Client: The target is a MarR family transcriptional regulator from Calditrichota, possibly just one domain of it: MAEKDLKDLADLKAIFRLSSTKSPSEVTLRSAEWAIITQIDGHKSIGDVAEILALSTDEAINLFNGLFQKGLIEILSVAKEEKKQVPLSFFEKLSEELTKIIGPVAPYLIEDTLWDMEIKKEECDVRKIPEMIEAISEEIPDELKRVQFQKVMLEEMKNLESA

The starting binder is a nanobody, numbered sequentially along its chain: QVQLVESGGGLVQTGDSLRLSCAASGRTSSNTMMGWFRQAPGKERELVAAILLNGGGTYYADFAKGRFTISRDNAKNMLYLRMSSLKPEDTAVYYCAADDYSRDTSPDYDYDYWGQGTQVTVSS

This is the structural model for those sequences.
Amino acid sequence: MAEKDLKDLADLKAIFRLSSTKSPSEVTLRSAEWAIITQIDGHKSIGDVAEILALSTDEAINLFNGLFQKGLIEILSVAKEEKKQVPLSFFEKLSEELTKIIGPVAPYLIEDTLWDMEIKKEECDVRKIPEMIEAISEEIPDELKRVQFQKVMLEEMKNLESA
Amino acid sequence: QVQLVESGGGLVQTGDSLRLSCAASGRTSSNTMMGWFRQAPGKERELVAAILLNGGGTYYADFAKGRFTISRDNAKNMLYLRMSSLKPEDTAVYYCAADDYSRDTSPDYDYDYWGQGTQVTVSS
Repeated sequence: MAEKDLKDLADLKAIFRLSSTKSPSEVTLRSAEWAIITQIDGHKSIGDVAEILALSTDEAINLFNGLFQKGLIEILSVAKEEKKQVPLSFFEKLSEELTKIIGPVAPYLIEDTLWDMEIKKEECDVRKIPEMIEAISEEIPDELKRVQFQKVMLEEMKNLESA
Repeated sequence: QVQLVESGGGLVQTGDSLRLSCAASGRTSSNTMMGWFRQAPGKERELVAAILLNGGGTYYADFAKGRFTISRDNAKNMLYLRMSSLKPEDTAVYYCAADDYSRDTSPDYDYDYWGQGTQVTVSS
């Protein structure tokens, strides 16, 4: 529990609140730590605070980590980029449409492309989809078929934005 | 180098208000953190309130919230602590402190500059 989530603390979008159970007055703090504390309002991220205090990213992360390890601040949210997950139905549609265009080689092209881009279907970020579709399109030699695939998948990408 | 001189302490009664002043002389920077601390007899020094000179962020200890207000006049190099609804437990020596947090070259946890303190005594 104490050491976990160092990756989350390195995320400049992490947002903190002051602890409800341990007051900063229970420990002796450096002036830089007090400066951080004056900026914690439940809305500013590590990155926001670093900019306000004119601290480097590394300095800010170190100070926040120290306050966190002392139990003086608590993670309110880790504002990682909101990653809309691509539903598995999108990959089913992709396979179906690509098969109509290039035939039984389609599943292998899709698998190779996912592997090359390090994409897992179960946790795919919707923002990776345009690049994936472009990569697959480049492997379709017939220009008419390529445009057909692109048009169909453009519609499917629009459906992802509305979900 | 910064020199800090507190004033405005004294003997008051429960429920009274009092304003402490801290005159800073010397050079401060945009990275200066200032604060009021207090120390009652037999107790450790504790933060009362802190303020970031640029940006205006503040922090108040729980006992000070709603009763004390820290403020800064940058043009005059003055730091203030307005205390209202004073209680006997607020009796202490109050210290003004300052530090440049970007030049933290010391491993210790104290501010670099401290005033000599001003006594506040609150009677029943």

What is the site like?

Consultant: It is mostly helical, with hydrophobic target residues such as W34, I37 and L53 alongside polar R30, S31, T38 and Q39. The binder's M33, L47, Y59 and Y111 gather around W34, while its CDR3 reaches R30, S31 and L53. All structures and binding effects here are computed predictions, not experimental findings. Each design is compared with the template, meaning the best design so far.

Client: Would G57→P change how the starting nanobody binds?

Consultant: Yes, it is predicted to bind far more weakly. G57 in CDR2 only grazes target T38 and Q39, and with proline there is no reliable bound structure. Proline restricts the backbone and removes its amide hydrogen, which may not suit this loop.

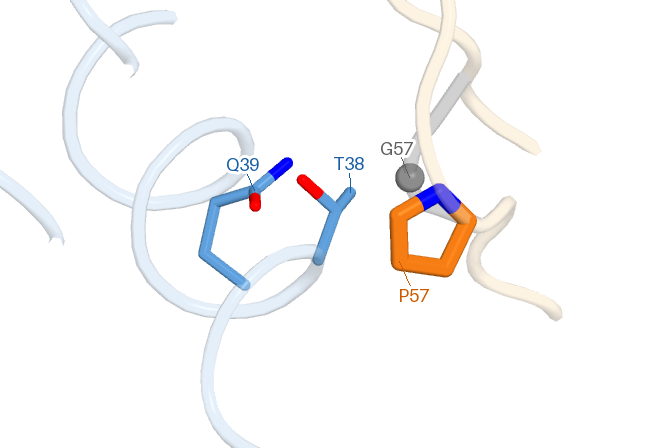
G57→P beside target T38 and Q39, with the old side chain gray, the new one orange and target residues blue. Each close-up shows one of several predicted models, with close polar atoms joined by dashes; the text goes by what most predictions agree on, which may be fewer bonds.

Client: Does N54→I gain or lose affinity?

Consultant: It loses a great deal in the model, and no dependable pose emerges. N54 in CDR2 has no persistent target contact, so lost contacts do not explain this. Its small polar side chain may support the loop's shape.

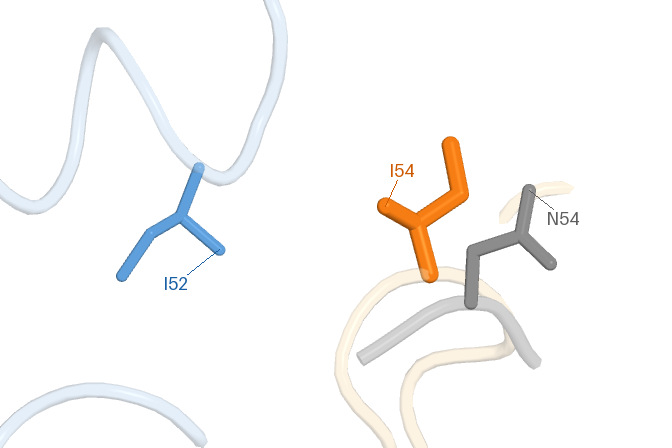
N54→I near target I52, overlaid on the earlier design's pose.

Client: Is G57→L + Y101→L + Y111→F expected to keep, gain or lose binding?

Consultant: It is expected to gain, and becomes the template. L57 now rests against target T38 and Q39. In CDR3, L101 keeps target S31 and A32 but gives up the tyrosine's contacts with A35, L53 and L55, while F111 holds S31 and W34 without needing a hydroxyl.

Elsewhere, binder N31 gains a hydrogen bond to the target's L53 backbone, and the backbones of binder D108 and Y109 bond to target R30 and S31, respectively. Binder Y59 leaves target L18. The loops may settle better, but no single edit can take the credit.

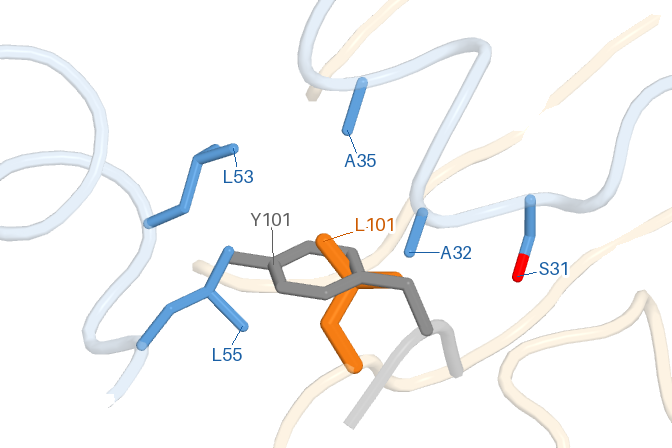
Y101→L with target S31, A32, A35, L53 and L55.

Client: I'm curious whether Y59→F + L101→R + Y109→H holds the target more firmly.

Consultant: No, much less firmly, the prediction says. F59 in CDR2 keeps its packing against target P24, W34 and I37 but lacks the hydroxyl that bonded to S23. R101 retains only target A32, and H109 in CDR3 loses the tyrosine's contacts with target A32, L55 and E59. Binder F111 also slips off W34. New CDR2 backbone bonds to target T38 and Q39 apparently cannot compensate.

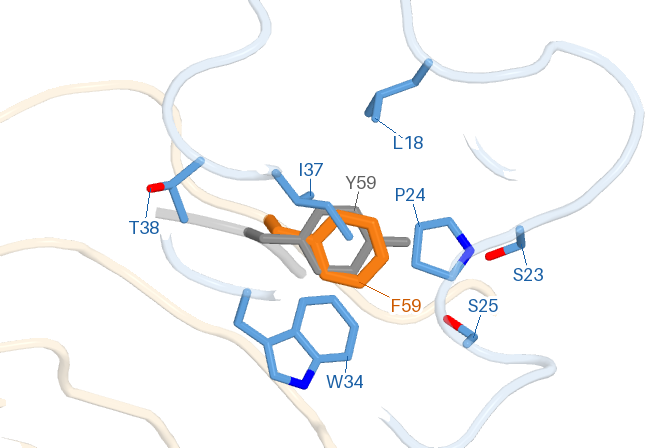
Y59→F with target S23, P24, W34, I37 and their neighbors.

Client: Weaker or stronger with L101→I alone?

Consultant: Weaker, as modelled. Isoleucine keeps target S31 and A32 and adds L53, and binder Y109 picks up R30. However, binder L57 loses target T38, Y109 loses L55, and the D108 backbone bond to R30 disappears. Branching close to the backbone may shift the loop, so an extra local contact can come at a cost elsewhere.

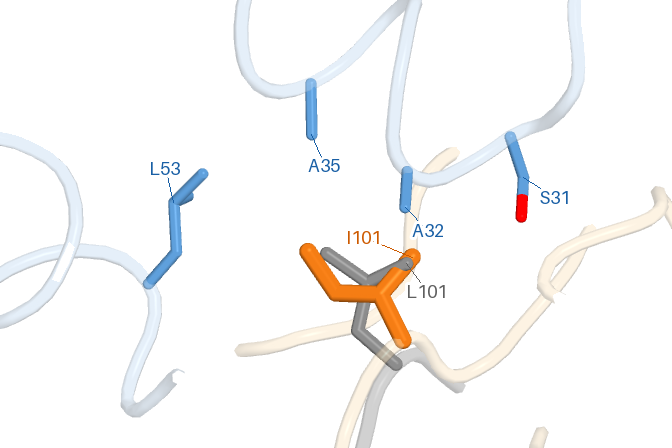
L101→I with target S31, A32, A35 and L53.

Client: Would L52→M + G55→D + Y109→R bind any differently?

Consultant: Yes, more strongly by prediction, and this becomes the template. In CDR2, M52 keeps the hydrophobic contact with target L53, and D55 hydrogen-bonds to target Q39 where glycine had no lasting contact. R109 trades the tyrosine's packing and hydrogen bonds for a salt bridge with target E59. Binder N54 also bonds to the target's I52 backbone. The new polar pairings are complementary, though their separate contributions are unknown.

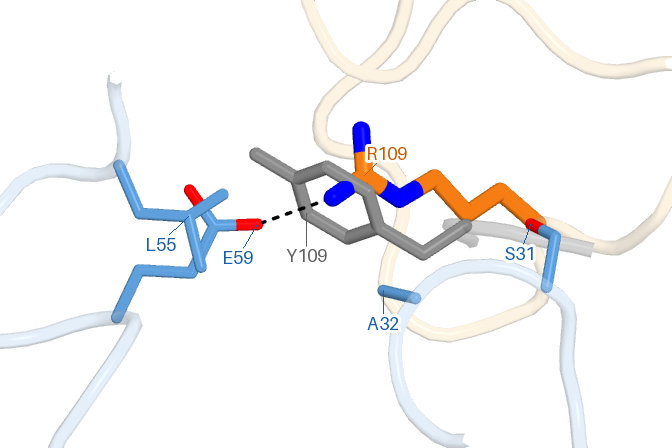
Y109→R with target S31, A32, L55 and E59.

Client: Explain whether L57→F + L101→H + D110→E gains or loses affinity.

Consultant: It loses heavily in the model, with no trustworthy pose. In the template, the leucines touch target T38 and A32, while D110 in CDR3 lies against target R30 and bonds to the S31 backbone. Rings may fit poorly in place of the leucines, or the longer glutamate may misplace its charge. The effects cannot be separated.

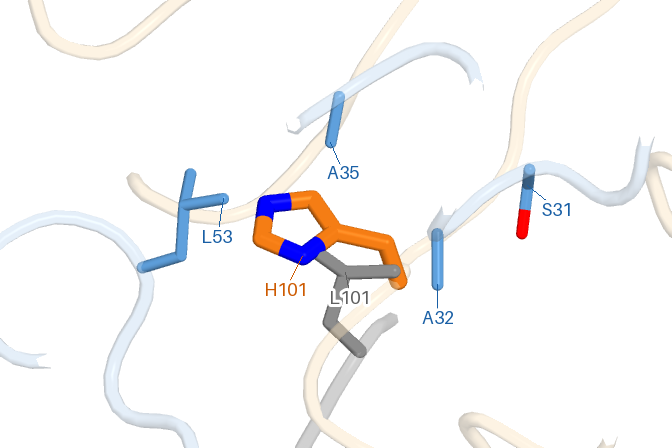
L101→H with target S31, A32, A35 and L53.

Client: Should F111→K keep, gain or lose binding?

Consultant: It is predicted to lose a great deal, and no convincing complex forms. F111 lies against target S31 and W34, as the original tyrosine did. A flexible, charged lysine is probably a poor substitute for an aromatic ring beside that tryptophan.

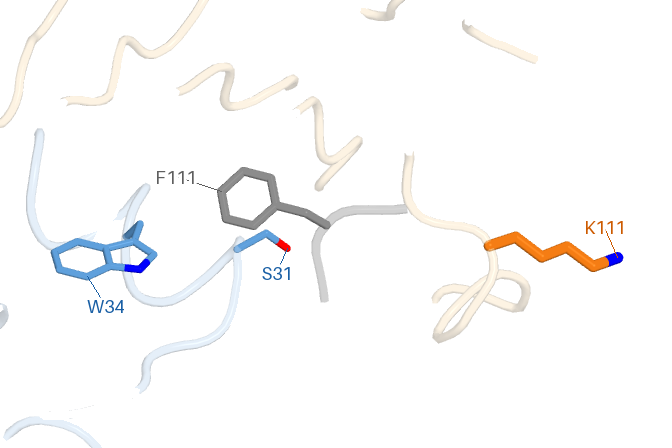
F111→K with target S31 and W34, overlaid on the earlier design's pose.

Client: Does D104→G leave the target bound more firmly?

Consultant: Yes, the model has it firmer, making this the template. D104 in CDR3 began with a salt bridge to target R30, but by now has no steady contact. Glycine only brushes target E59, and the new contacts come next door: the backbones of binder T105 and S106 bond to R30, and T105 meets A32. Glycine may let the loop bend closer, and removing a negative charge near E59 may also help.

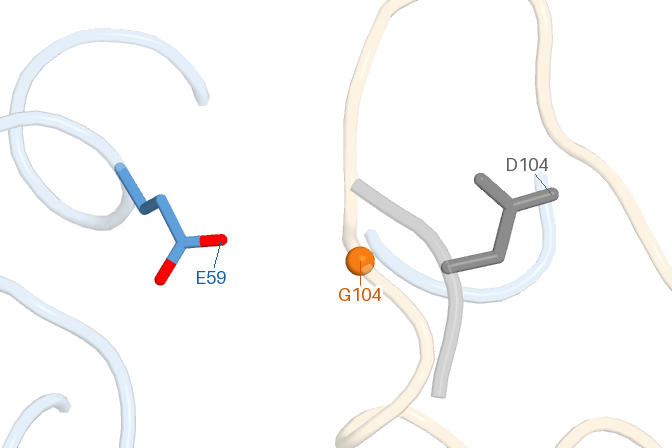
D104→G near target E59.

Client: Weaker or stronger with D110→R?

Consultant: Much weaker, by prediction. The aspartate's packing with target R30 and bond to the S31 backbone give way to glancing contacts with T28, L29 and S31. Further away, binder Y59 loses its bond to target S25, and framework D62 loses S23 and S25, although binder M33 and L101 add some packing. A long, positive side chain beside R30 plausibly unsettles the whole pose.

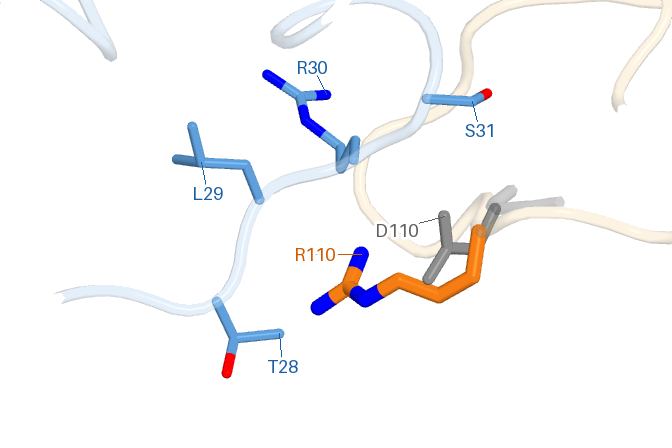
D110→R with target T28, L29, R30 and S31.

Client: Would L57→A make any difference?

Consultant: Essentially none is predicted, and the template keeps L57. Alanine still touches target T38, suggesting that the leucine's extra bulk adds little here.

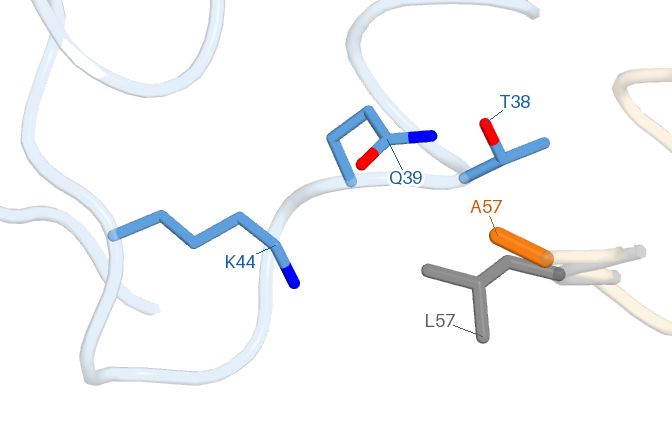
L57→A with target T38, Q39 and K44.

Client: Does T58→L gain or lose affinity?

Consultant: It loses affinity in the model. Either side chain at this CDR2 position merely skims target T38, and binder M33 even gains contact with T38. The contacts do not explain the loss.

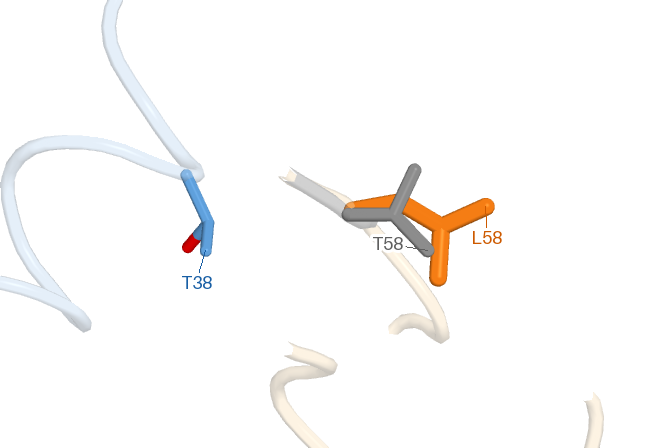
T58→L beside target T38.

Client: What is expected of L101→M + S106→T + P107→L: binding kept, gained or lost?

Consultant: A large loss is expected. M101 reaches beyond target A32 to A35 and L53, but in the same loop T106 loses the serine's backbone bond to target R30. L107, like the proline, hardly meets R30. Binder D110 also loses its R30 packing, and D62 its bonds to target S23 and S25. A reshaped CDR3 may outweigh the added packing, though no one edit can be blamed.

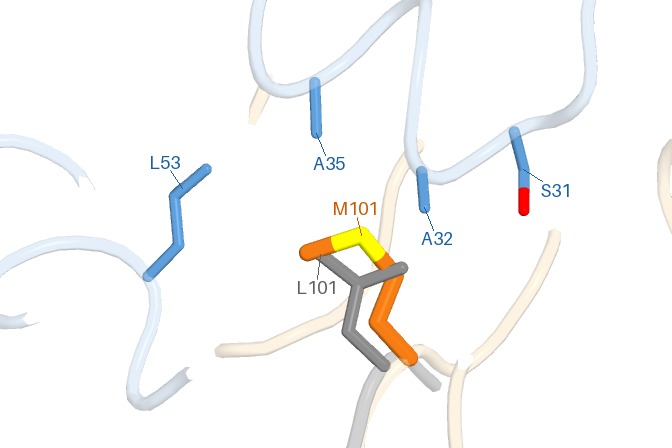
L101→M with target S31, A32, A35 and L53.

Client: I'm curious whether N31→Y + L57→Q + Y59→D binds more firmly.

Consultant: No, far less firmly in the prediction, which finds no reliable pose. Binder N31 in CDR1 bonds to the target's L53 backbone, L57 touches T38, and Y59 bonds to S23 and S25 while covering P24, W34 and I37. Putting a short, charged aspartate against that hydrophobic patch is a plausible cause, but the other edits may contribute.

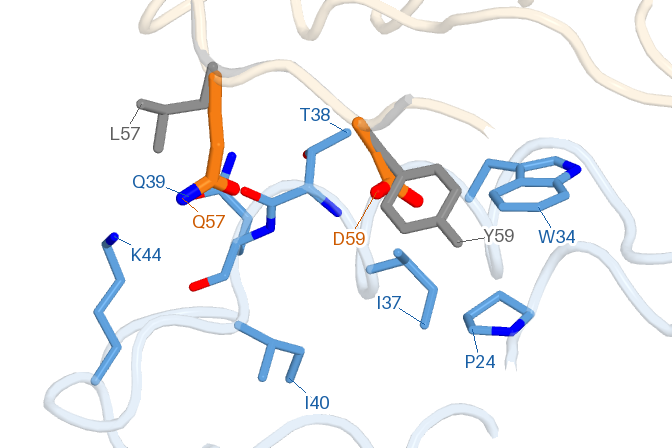
Y59→D + L57→Q near target P24, W34, I37, T38 and Q39, overlaid on the earlier design's pose.

Client: Weaker or stronger with D55→N + D99→L + F111→N?

Consultant: Far weaker as computed, with no well-defined complex. N55 could in principle still bond to target Q39. However, leucine cannot reproduce the side-chain hydrogen bonding of CDR3's D99, whose partner is target S31, and N111 removes the ring beside W34. Either could matter.

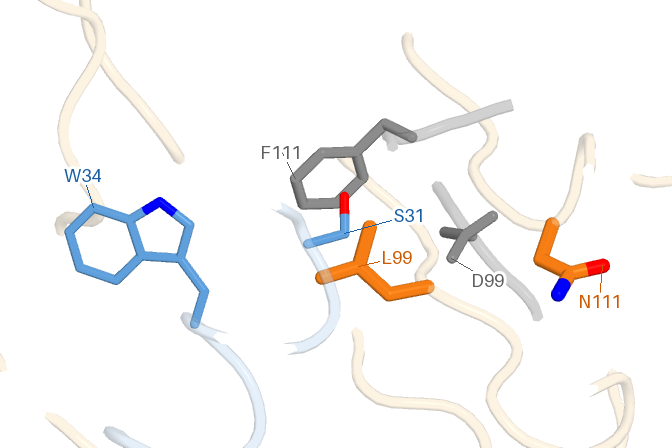
D99→L + F111→N with target S31 and W34.

Client: Would M52→V + L57→E + L101→E alter binding?

Consultant: Yes, it is predicted to be much weaker, without a credible pose. The template's residues make nonpolar contacts with target L53, T38 and A32, respectively. Valine may fall short of L53, and the glutamates may be costly to bury, but none is tested alone.

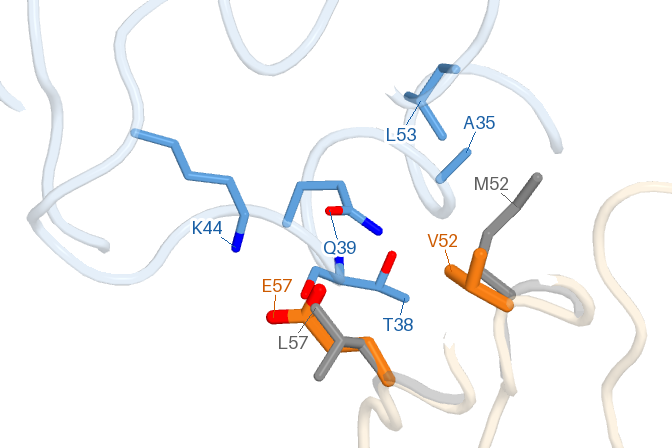
L57→E + M52→V near target A35, T38, Q39, K44 and L53, overlaid on the earlier design's pose.

Client: Does D55→R + G104→E + F111→N gain or lose affinity?

Consultant: It loses sharply in the model, and the bound structure is uncertain. Arginine replaces the short acid that bonds to target Q39, glutamate returns negative charge near target E59, and asparagine removes the ring against W34. This fits the other results at 104 and 111 without isolating a cause.

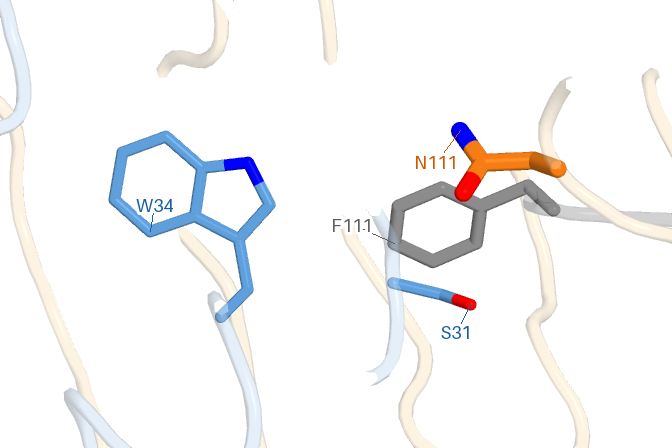
F111→N with target S31 and W34, overlaid on the earlier design's pose.

Client: Which design comes out best overall?

Consultant: The one carrying L52→M + G55→D + G57→L + Y101→L + D104→G + Y109→R + Y111→F. It is predicted to bind far better than the start, with a confidently modelled interface. Its sequence is: QVQLVESGGGLVQTGDSLRLSCAASGRTSSNTMMGWFRQAPGKERELVAAIMLNDGLTYYADFAKGRFTISRDNAKNMLYLRMSSLKPEDTAVYYCAADDLSRGTSPDRDFDYWGQGTQVTVSS

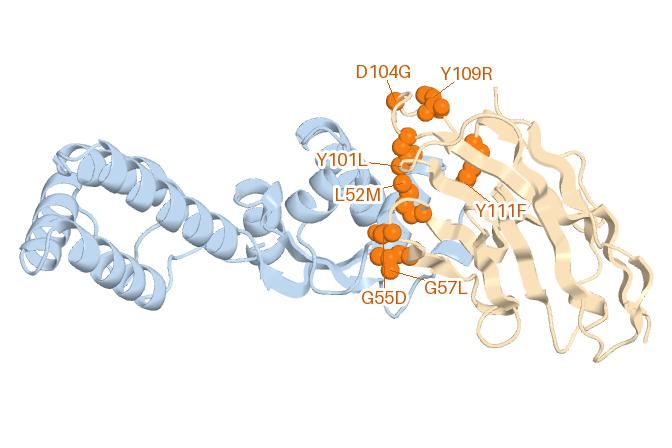
The final complex, with the target pale blue, the binder pale orange and side chains that differ from the start as orange spheres.

Client: What does this target want from a binder?

Consultant: The predictions favor a hydrophobic group around target W34, made of binder M33, L47, Y59 and an aromatic ring at 111. Y59 also offers its hydroxyl to target S23 and S25, supported by D62. Modest nonpolar contacts complete the packing: binder M52 on target L53, leucine at 101 on A32, and leucine or alanine at 57 on T38.

Around these, they favor short polar side chains. Binder N31 and N54 bond to the target backbone at L53 and I52, D55 pairs with Q39, and D99 and D110 engage S31. Glycine at 104 appears to let the binder's T105 and S106 backbones reach target R30. R109 belongs to an improved combination, but its salt bridge is not among the final contacts, where T105 bonds to target E59.

The clearest things to avoid, each predicted to hurt on its own, are proline at 57, isoleucine at 54 or 101, leucine at 58, arginine at 110 and lysine at 111. Charged residues at 57, 59 and 101 also look unfavorable, though that evidence comes only from combined edits.